The target was an ArsR family transcriptional regulator from Negativicutes.

Target sequence: MTTLEGHASREIRGRIMKILKLNYPQQTGDKLIAEILLDAQYSTSPAAVETHLIYLREKGYITLEEAECLGVSRKLAKLLPKGIDLIEGNIPQDVGVDLDG

Starting minibinder sequence: SDVAGMSDEELIRILREAEEAFRSRNPSLEQLRRAAEILAAIEPSQREELERKMKIYGRDKVFKKIVIYNLIFALPYLLERRAQ

This is the structural model for those sequences.
Amino acid sequence: MTTLEGHASREIRGRIMKILKLNYPQQTGDKLIAEILLDAQYSTSPAAVETHLIYLREKGYITLEEAECLGVSRKLAKLLPKGIDLIEGNIPQDVGVDLDG
Amino acid sequence: SDVAGMSDEELIRILREAEEAFRSRNPSLEQLRRAAEILAAIEPSQREELERKMKIYGRDKVFKKIVIYNLIFALPYLLERRAQ
């Protein structure tokens, strides 16, 4: 469980980073991230996505803002330069973020 | 490409088409191009960056879904403003 959970979590966080790159420089909402992950058949939930976003913010790879649009509250993520550097291989890889692919 | 000249019925049809495209396994390049053109008309300041990304990522399934989703998100906002 911990090995599979850790591997799956690292893989999901890597996919989140790639999603944010594709929408950069626009902010990307947590609900869109969840929809894309579920469409790609990752086993995850909206709550798990939020936890992964907090993890990535704490690592300094993204900003995370709360916003309201059309009466709907969302968390908006955007890559920071360190996050871009991680994706592009300009800094050492992070074991907590599996970007393989 | 002038969304101000489109009727509400036309915008609703575009929204439904975008929702259909988003649900497909791999949206077509034509569906992507149509979504991108409408998005650029709604948010002209993003046109140049969107066109640049289209050249790099235009065949990427996830990128196509992101562009289409951004249109799905933008259209209800525009429709609500026009209903005032």

All structures and effects on binding reported here were computed by a predictive model, not measured in a laboratory.

## Design 1: Y69F

Tyr69, in helix 4 of the starting binder, lay against target Leu32 and was mutated to phenylalanine. The predicted effect of Y69F on binding was strongly unfavorable, and the starting sequence remained the parent for the next mutation. The variant could not be placed reliably on the target. Because only the hydroxyl group had been removed, the polar tip of this side chain probably mattered, although the Leu32 contact did not reveal why.

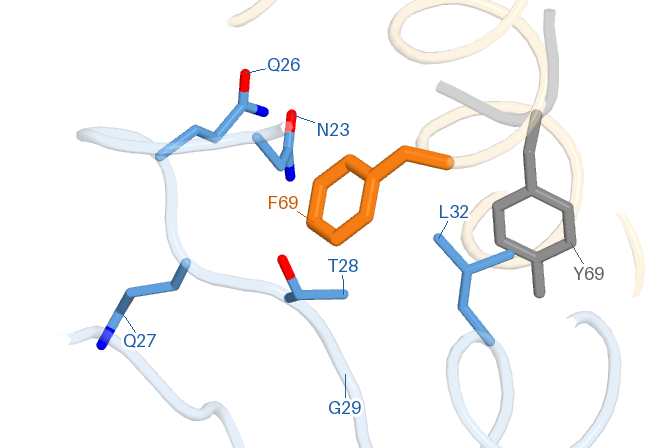
Y69F is shown with the old side chain in gray, the new one in orange, and target residues including Asn23, Gln26 and Leu32 in blue. These views use one predicted model apiece and draw its polar contacts as dashes; a bond that most other predictions lack is treated as absent in the text.

## Design 2: N70M

Methionine replaced Asn70, a helix 4 residue that formed a hydrogen bond with target Asn23. On this prediction, N70M would make binding much weaker, and it was discarded. No dependable model of the complex emerged. Methionine cannot reproduce the hydrogen bonding of an amide, so the mutation probably deprived target Asn23 of a polar partner.

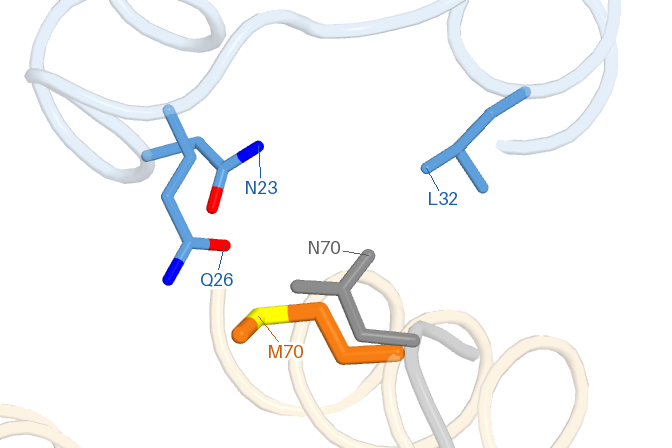
N70M is shown with target Asn23, Gln26 and Leu32.

## Design 3: Y57H

Tyr57, which rested on target Leu22 from binder helix 3, was changed to histidine. With Y57H, the binder's modelled engagement with the target was severely impaired, so the parent was kept. The bound arrangement became uncertain. The smaller, more polar imidazole ring may have covered the hydrophobic leucine less effectively than tyrosine had.

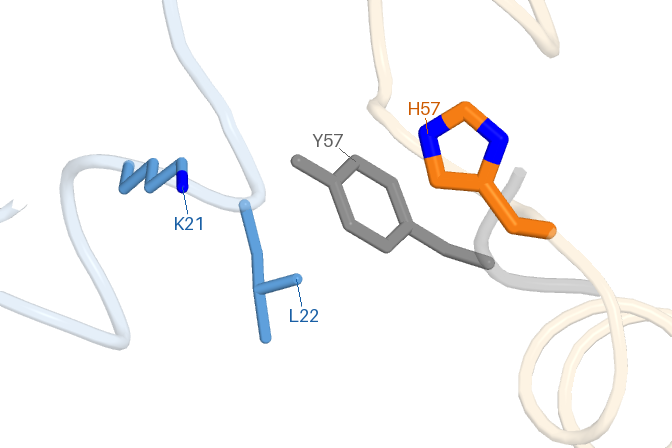
Y57H is overlaid on the parent's pose, beside target Lys21 and Leu22.

## Design 4: Y77M

Tyr77 in helix 4 contacted Leu70, in a loop of the target, and was exchanged for methionine. The Y77M substitution enhanced predicted affinity, and this design became the parent. Met77 settled against the neighboring strand residue, target Cys69, while binder Phe63 lost its packing against target Leu22. A flexible, nonpolar chain may have fitted the Cys69 and Leu70 surface more easily than a rigid phenol ring.

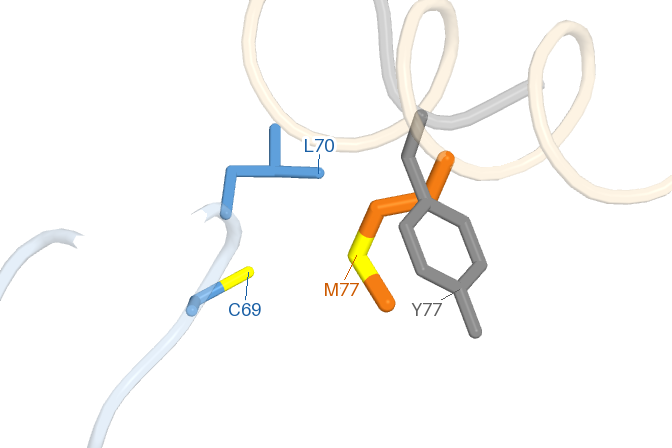
Y77M is shown with target Cys69 and Leu70.

## Design 5: Y69I

In the new parent, isoleucine was introduced at Tyr69, the helix 4 residue adjoining target Leu32. Y69I shifted computed binding sharply in the unfavorable direction and was not retained. The model found no convincing orientation for the binder. Isoleucine, like phenylalanine, lacks a polar end, which suggested that hydrophobic contact alone was insufficient at this position.

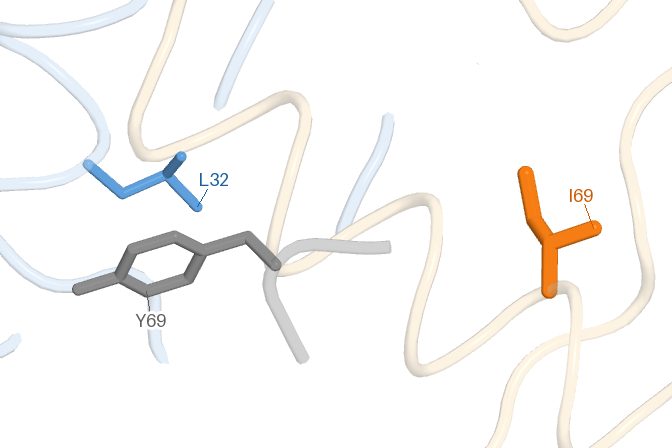
Y69I is superimposed on the parent's pose, next to target Leu32.

## Design 6: P76K

Pro76 in helix 4, which only grazed target Leu70, was mutated to lysine. The prediction for P76K indicated a strongly favorable effect on binding, and the mutation joined Y77M in the parent. Lys76 packed against target Leu70, and binder Met77 gained a contact with the same residue. The methylene groups of lysine probably supplied a useful nonpolar surface, and removing a proline may also have regularized the helix. These two contributions could not be separated.

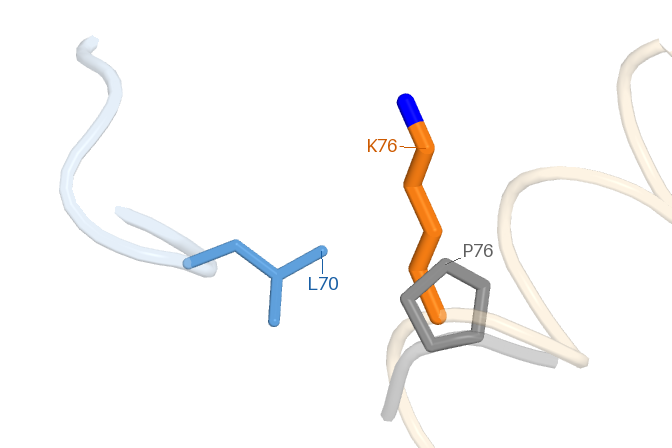
P76K is shown with target Leu70.

## Design 7: F63E

Glutamate replaced Phe63, a helix 4 residue that now made only marginal contact with target Leu22. According to the model, F63E would make binding far weaker, so Phe63 stayed. The variant had no well-defined position on the target. So small an original contact did not explain so large an effect. The ring may have supported the binder's own fold, or a negative charge may have been poorly tolerated near the leucine.

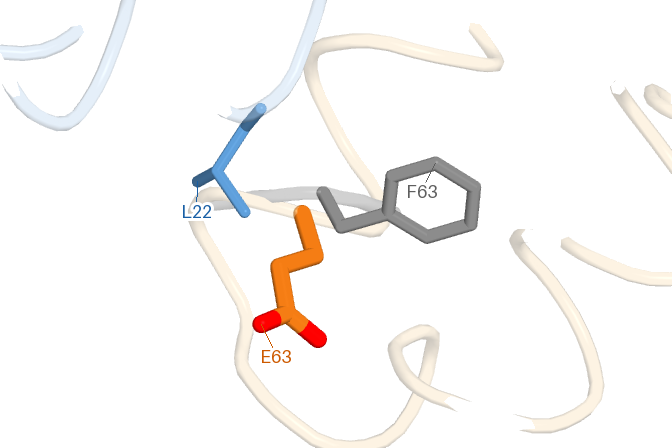
F63E is shown with target Leu22.

## Design 8: I66W

Ile66 in helix 4 sat among the target's helical residues Leu22, Asn23, Leu32 and Ile36, and was changed to tryptophan. When the binder took on I66W, its predicted engagement was greatly impaired, and the design was dropped. No reliable complex was obtained. The mostly hydrophobic pocket probably matched the shape of isoleucine closely and had too little room for an indole ring.

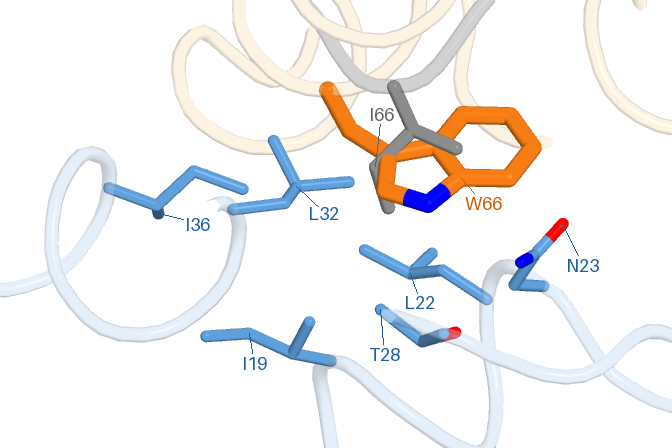
I66W is shown among target residues including Leu22, Asn23, Leu32 and Ile36.

## Design 9: Y69E

Tyr69, still touching target Leu32 from helix 4, was mutated to glutamate. The Y69E substitution reduced computed affinity and was not carried forward. Glu69 nevertheless kept the Leu32 contact, and the complex remained defined, unlike those with phenylalanine or isoleucine in earlier parents. A polar end may have partly replaced the tyrosine hydroxyl, while the slimmer side chain offered less packing surface than the ring.

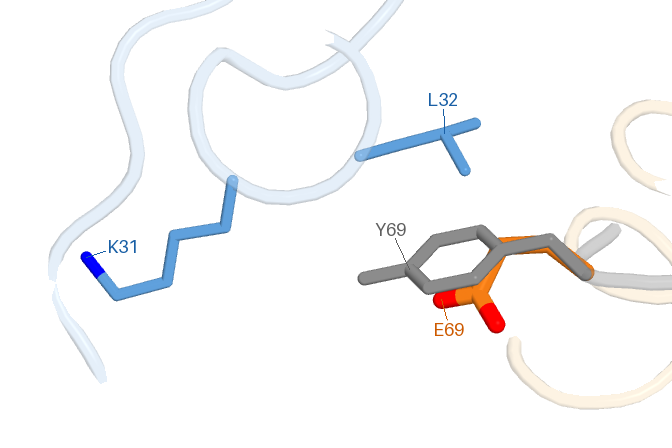
Y69E is shown with target Lys31 and Leu32.

## Design 10: R25T

Arg25, in a binder loop that just brushed target Asp39, was exchanged for threonine. When placed in the parent, R25T left predicted binding about where it was, and it was not adopted. Thr25 made no persistent contact with the target. Despite their opposite charges, the arginine and the aspartate had apparently contributed little through their glancing interaction.

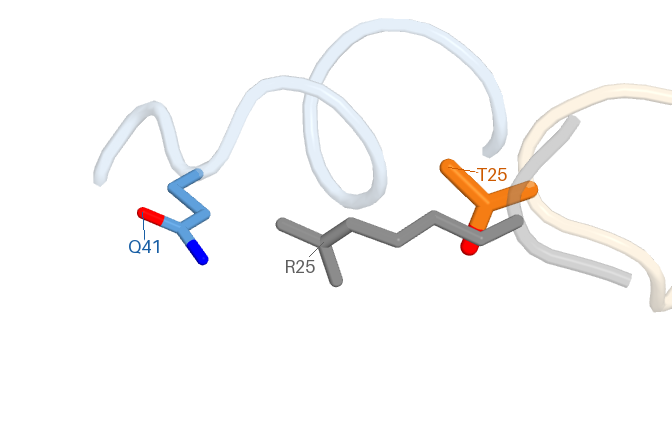
R25T is shown with target Gln41.

## Design 11: K53I

Isoleucine replaced Lys53, which extended from helix 3 to form a hydrogen bond with the backbone of target Tyr24. The computed effect of K53I on binding was highly unfavorable, leaving the parent unchanged. The binder's placement was no longer trustworthy. A short, branched hydrocarbon has neither the reach nor the amino group of lysine, so loss of the backbone hydrogen bond was a likely cause.

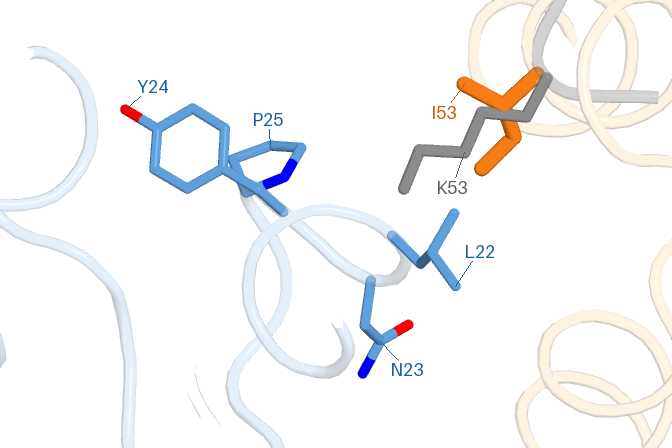
K53I is shown with target Leu22, Asn23, Tyr24 and Pro25.

## Design 12: F73M

Phe73 in helix 4 lay against the target's strand residues Cys69 and Arg74, and was mutated to methionine. On this prediction, F73M would make binding stronger, and it was added to the parent alongside P76K/Y77M. Met73 contacted target Leu70 instead, joining binder Lys76 and Met77 around that residue. Its flexible chain may have allowed the helix to enclose the leucine more snugly.

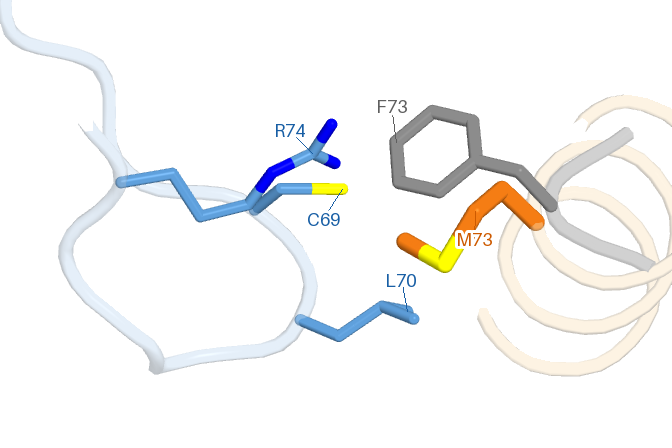
F73M is shown with target Cys69, Leu70 and Arg74.

## Design 13: I66Y

Tyrosine was introduced at Ile66, the helix 4 residue surrounded by target Leu22, Asn23, Leu32 and Ile36. With I66Y, engagement with the target was expected to be severely impaired, and the mutation was rejected. The model did not settle on a bound structure with any certainty. As with tryptophan, a large aromatic group probably crowded the pocket, and burying a hydroxyl may have added to the cost.

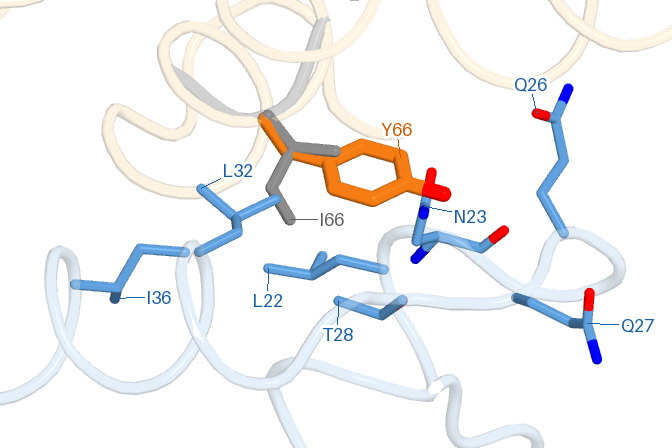
I66Y is overlaid on the parent's pose, with target residues including Leu22, Asn23, Leu32 and Ile36.

## Design 14: M77I

Met77, which spanned target Cys69 and Leu70 from helix 4, was changed to isoleucine. The M77I substitution was roughly neutral with respect to predicted affinity, so the parent kept methionine. Ile77 preserved both contacts, and binder Met73 gained one with target Arg74. This position appeared to accept either a linear or a branched nonpolar side chain of moderate size.

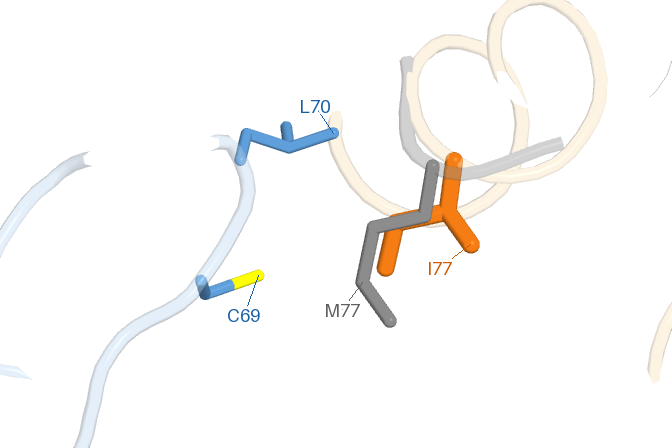
M77I is shown with target Cys69 and Leu70.

## Design 15: I66L

Ile66 in helix 4, in contact with target Leu22, Asn23, Leu32 and Ile36, was replaced by its isomer leucine. In the parent, I66L shifted modelled binding unfavorably, and it was set aside. Leu66 touched the same residues, and binder Lys53 gained a hydrogen bond to the backbone of target Leu22. Farther along helix 4, however, Met77 lost contact with target Cys69 and Leu70, and Glu80 with Leu70. The altered branching may have reseated the helix enough to loosen its far end.

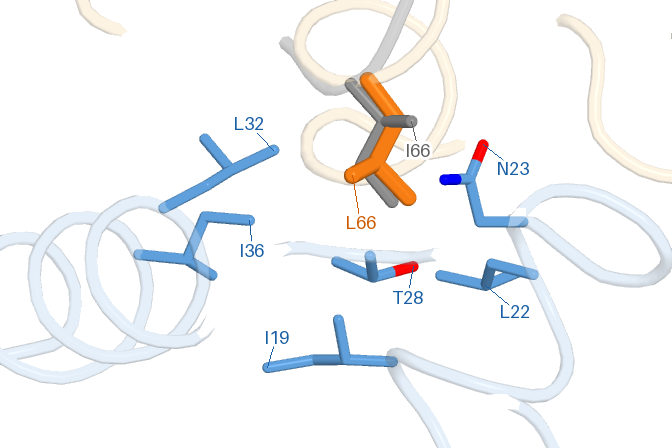
I66L is shown among target residues including Leu22, Asn23, Leu32 and Ile36.

## Design 16: Y69E

Glutamate was again substituted for Tyr69, the helix 4 neighbor of target Leu32, this time in a parent containing F73M. The prediction for Y69E showed an unfavorable effect on binding, and tyrosine was retained. Glu69 still met target Leu32 and binder Met73 gained contact with target Cys69, but binder Gln46 lost its hydrogen bond to target Gln26. The decline in both parents suggested that glutamate was an incomplete substitute for the phenol ring.

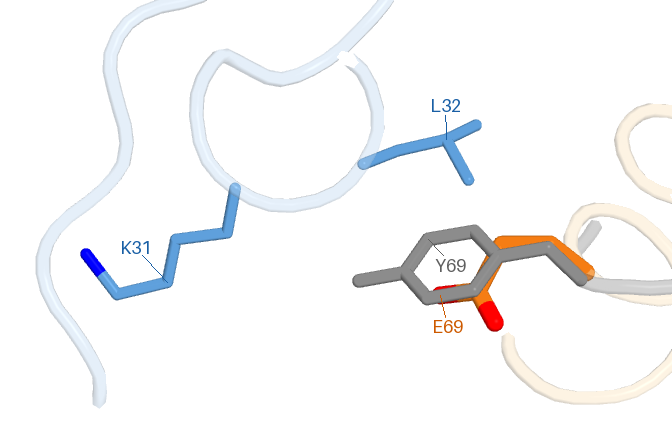
Y69E is shown beside target Lys31 and Leu32.

## Design 17: R25P

Arg25, a binder loop residue with no lasting target contact in this parent, was mutated to proline. According to the model, R25P would make binding essentially no different, and the parent was left as it was. The proline likewise formed no stable contact. Together with R25T, this suggested that the position lay outside the working interface and tolerated even a constrained backbone.

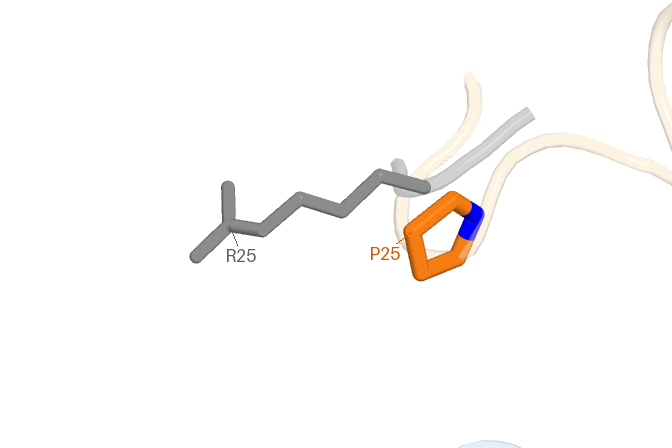
R25P is shown with no target residue near enough to be drawn.

## Final design and target preferences

The best design overall was design 12, which carried F73M/P76K/Y77M. Its predicted binding was far better than that of the starting minibinder, and its interface was modelled with confidence.

Final sequence: SDVAGMSDEELIRILREAEEAFRSRNPSLEQLRRAAEILAAIEPSQREELERKMKIYGRDKVFKKIVIYNLIMALKMLLERRAQ

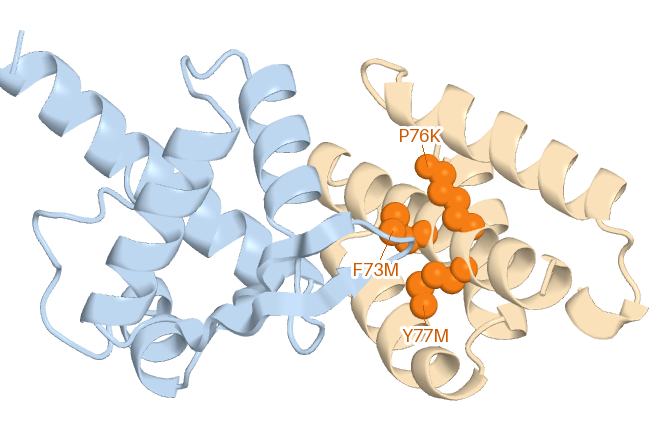
The whole final complex is shown with the target in pale blue, the binder in pale orange, and the F73M/P76K/Y77M side chains as orange spheres.

The predictions favored a binder that closely covered the target's hydrophobic helical surface at Leu22, Leu32 and Ile36. Binder Ile66 occupied its center, supported by Tyr57, Val62 and Tyr69, while Phe22 from helix 1 contacted target Leu32 and Glu35. Position 66 did best with isoleucine, position 57 with tyrosine rather than histidine, and position 69 with both an aromatic ring and a hydroxyl.

Beside this surface, the predictions favored hydrogen-bonding side chains: binder Asn70 for target Asn23, and binder Lys53 for the backbone of target Asn23 and Tyr24. Binder Gln46 and Glu49 contacted target Gln26 and Pro25, respectively, but were not varied.

All predicted gains arose opposite target Cys69 and Leu70, where binder Glu80 also made contact. The preferred binder residues there were nonaromatic: methionine at 73, lysine rather than proline at 76, and methionine or isoleucine at 77. Binder position 25 was indifferent to the mutations tried. The changes to avoid, according to the predictions, were bulky rings or altered branching at 66, nonpolar replacements at 53, 69 or 70, and glutamate at 63 or 69.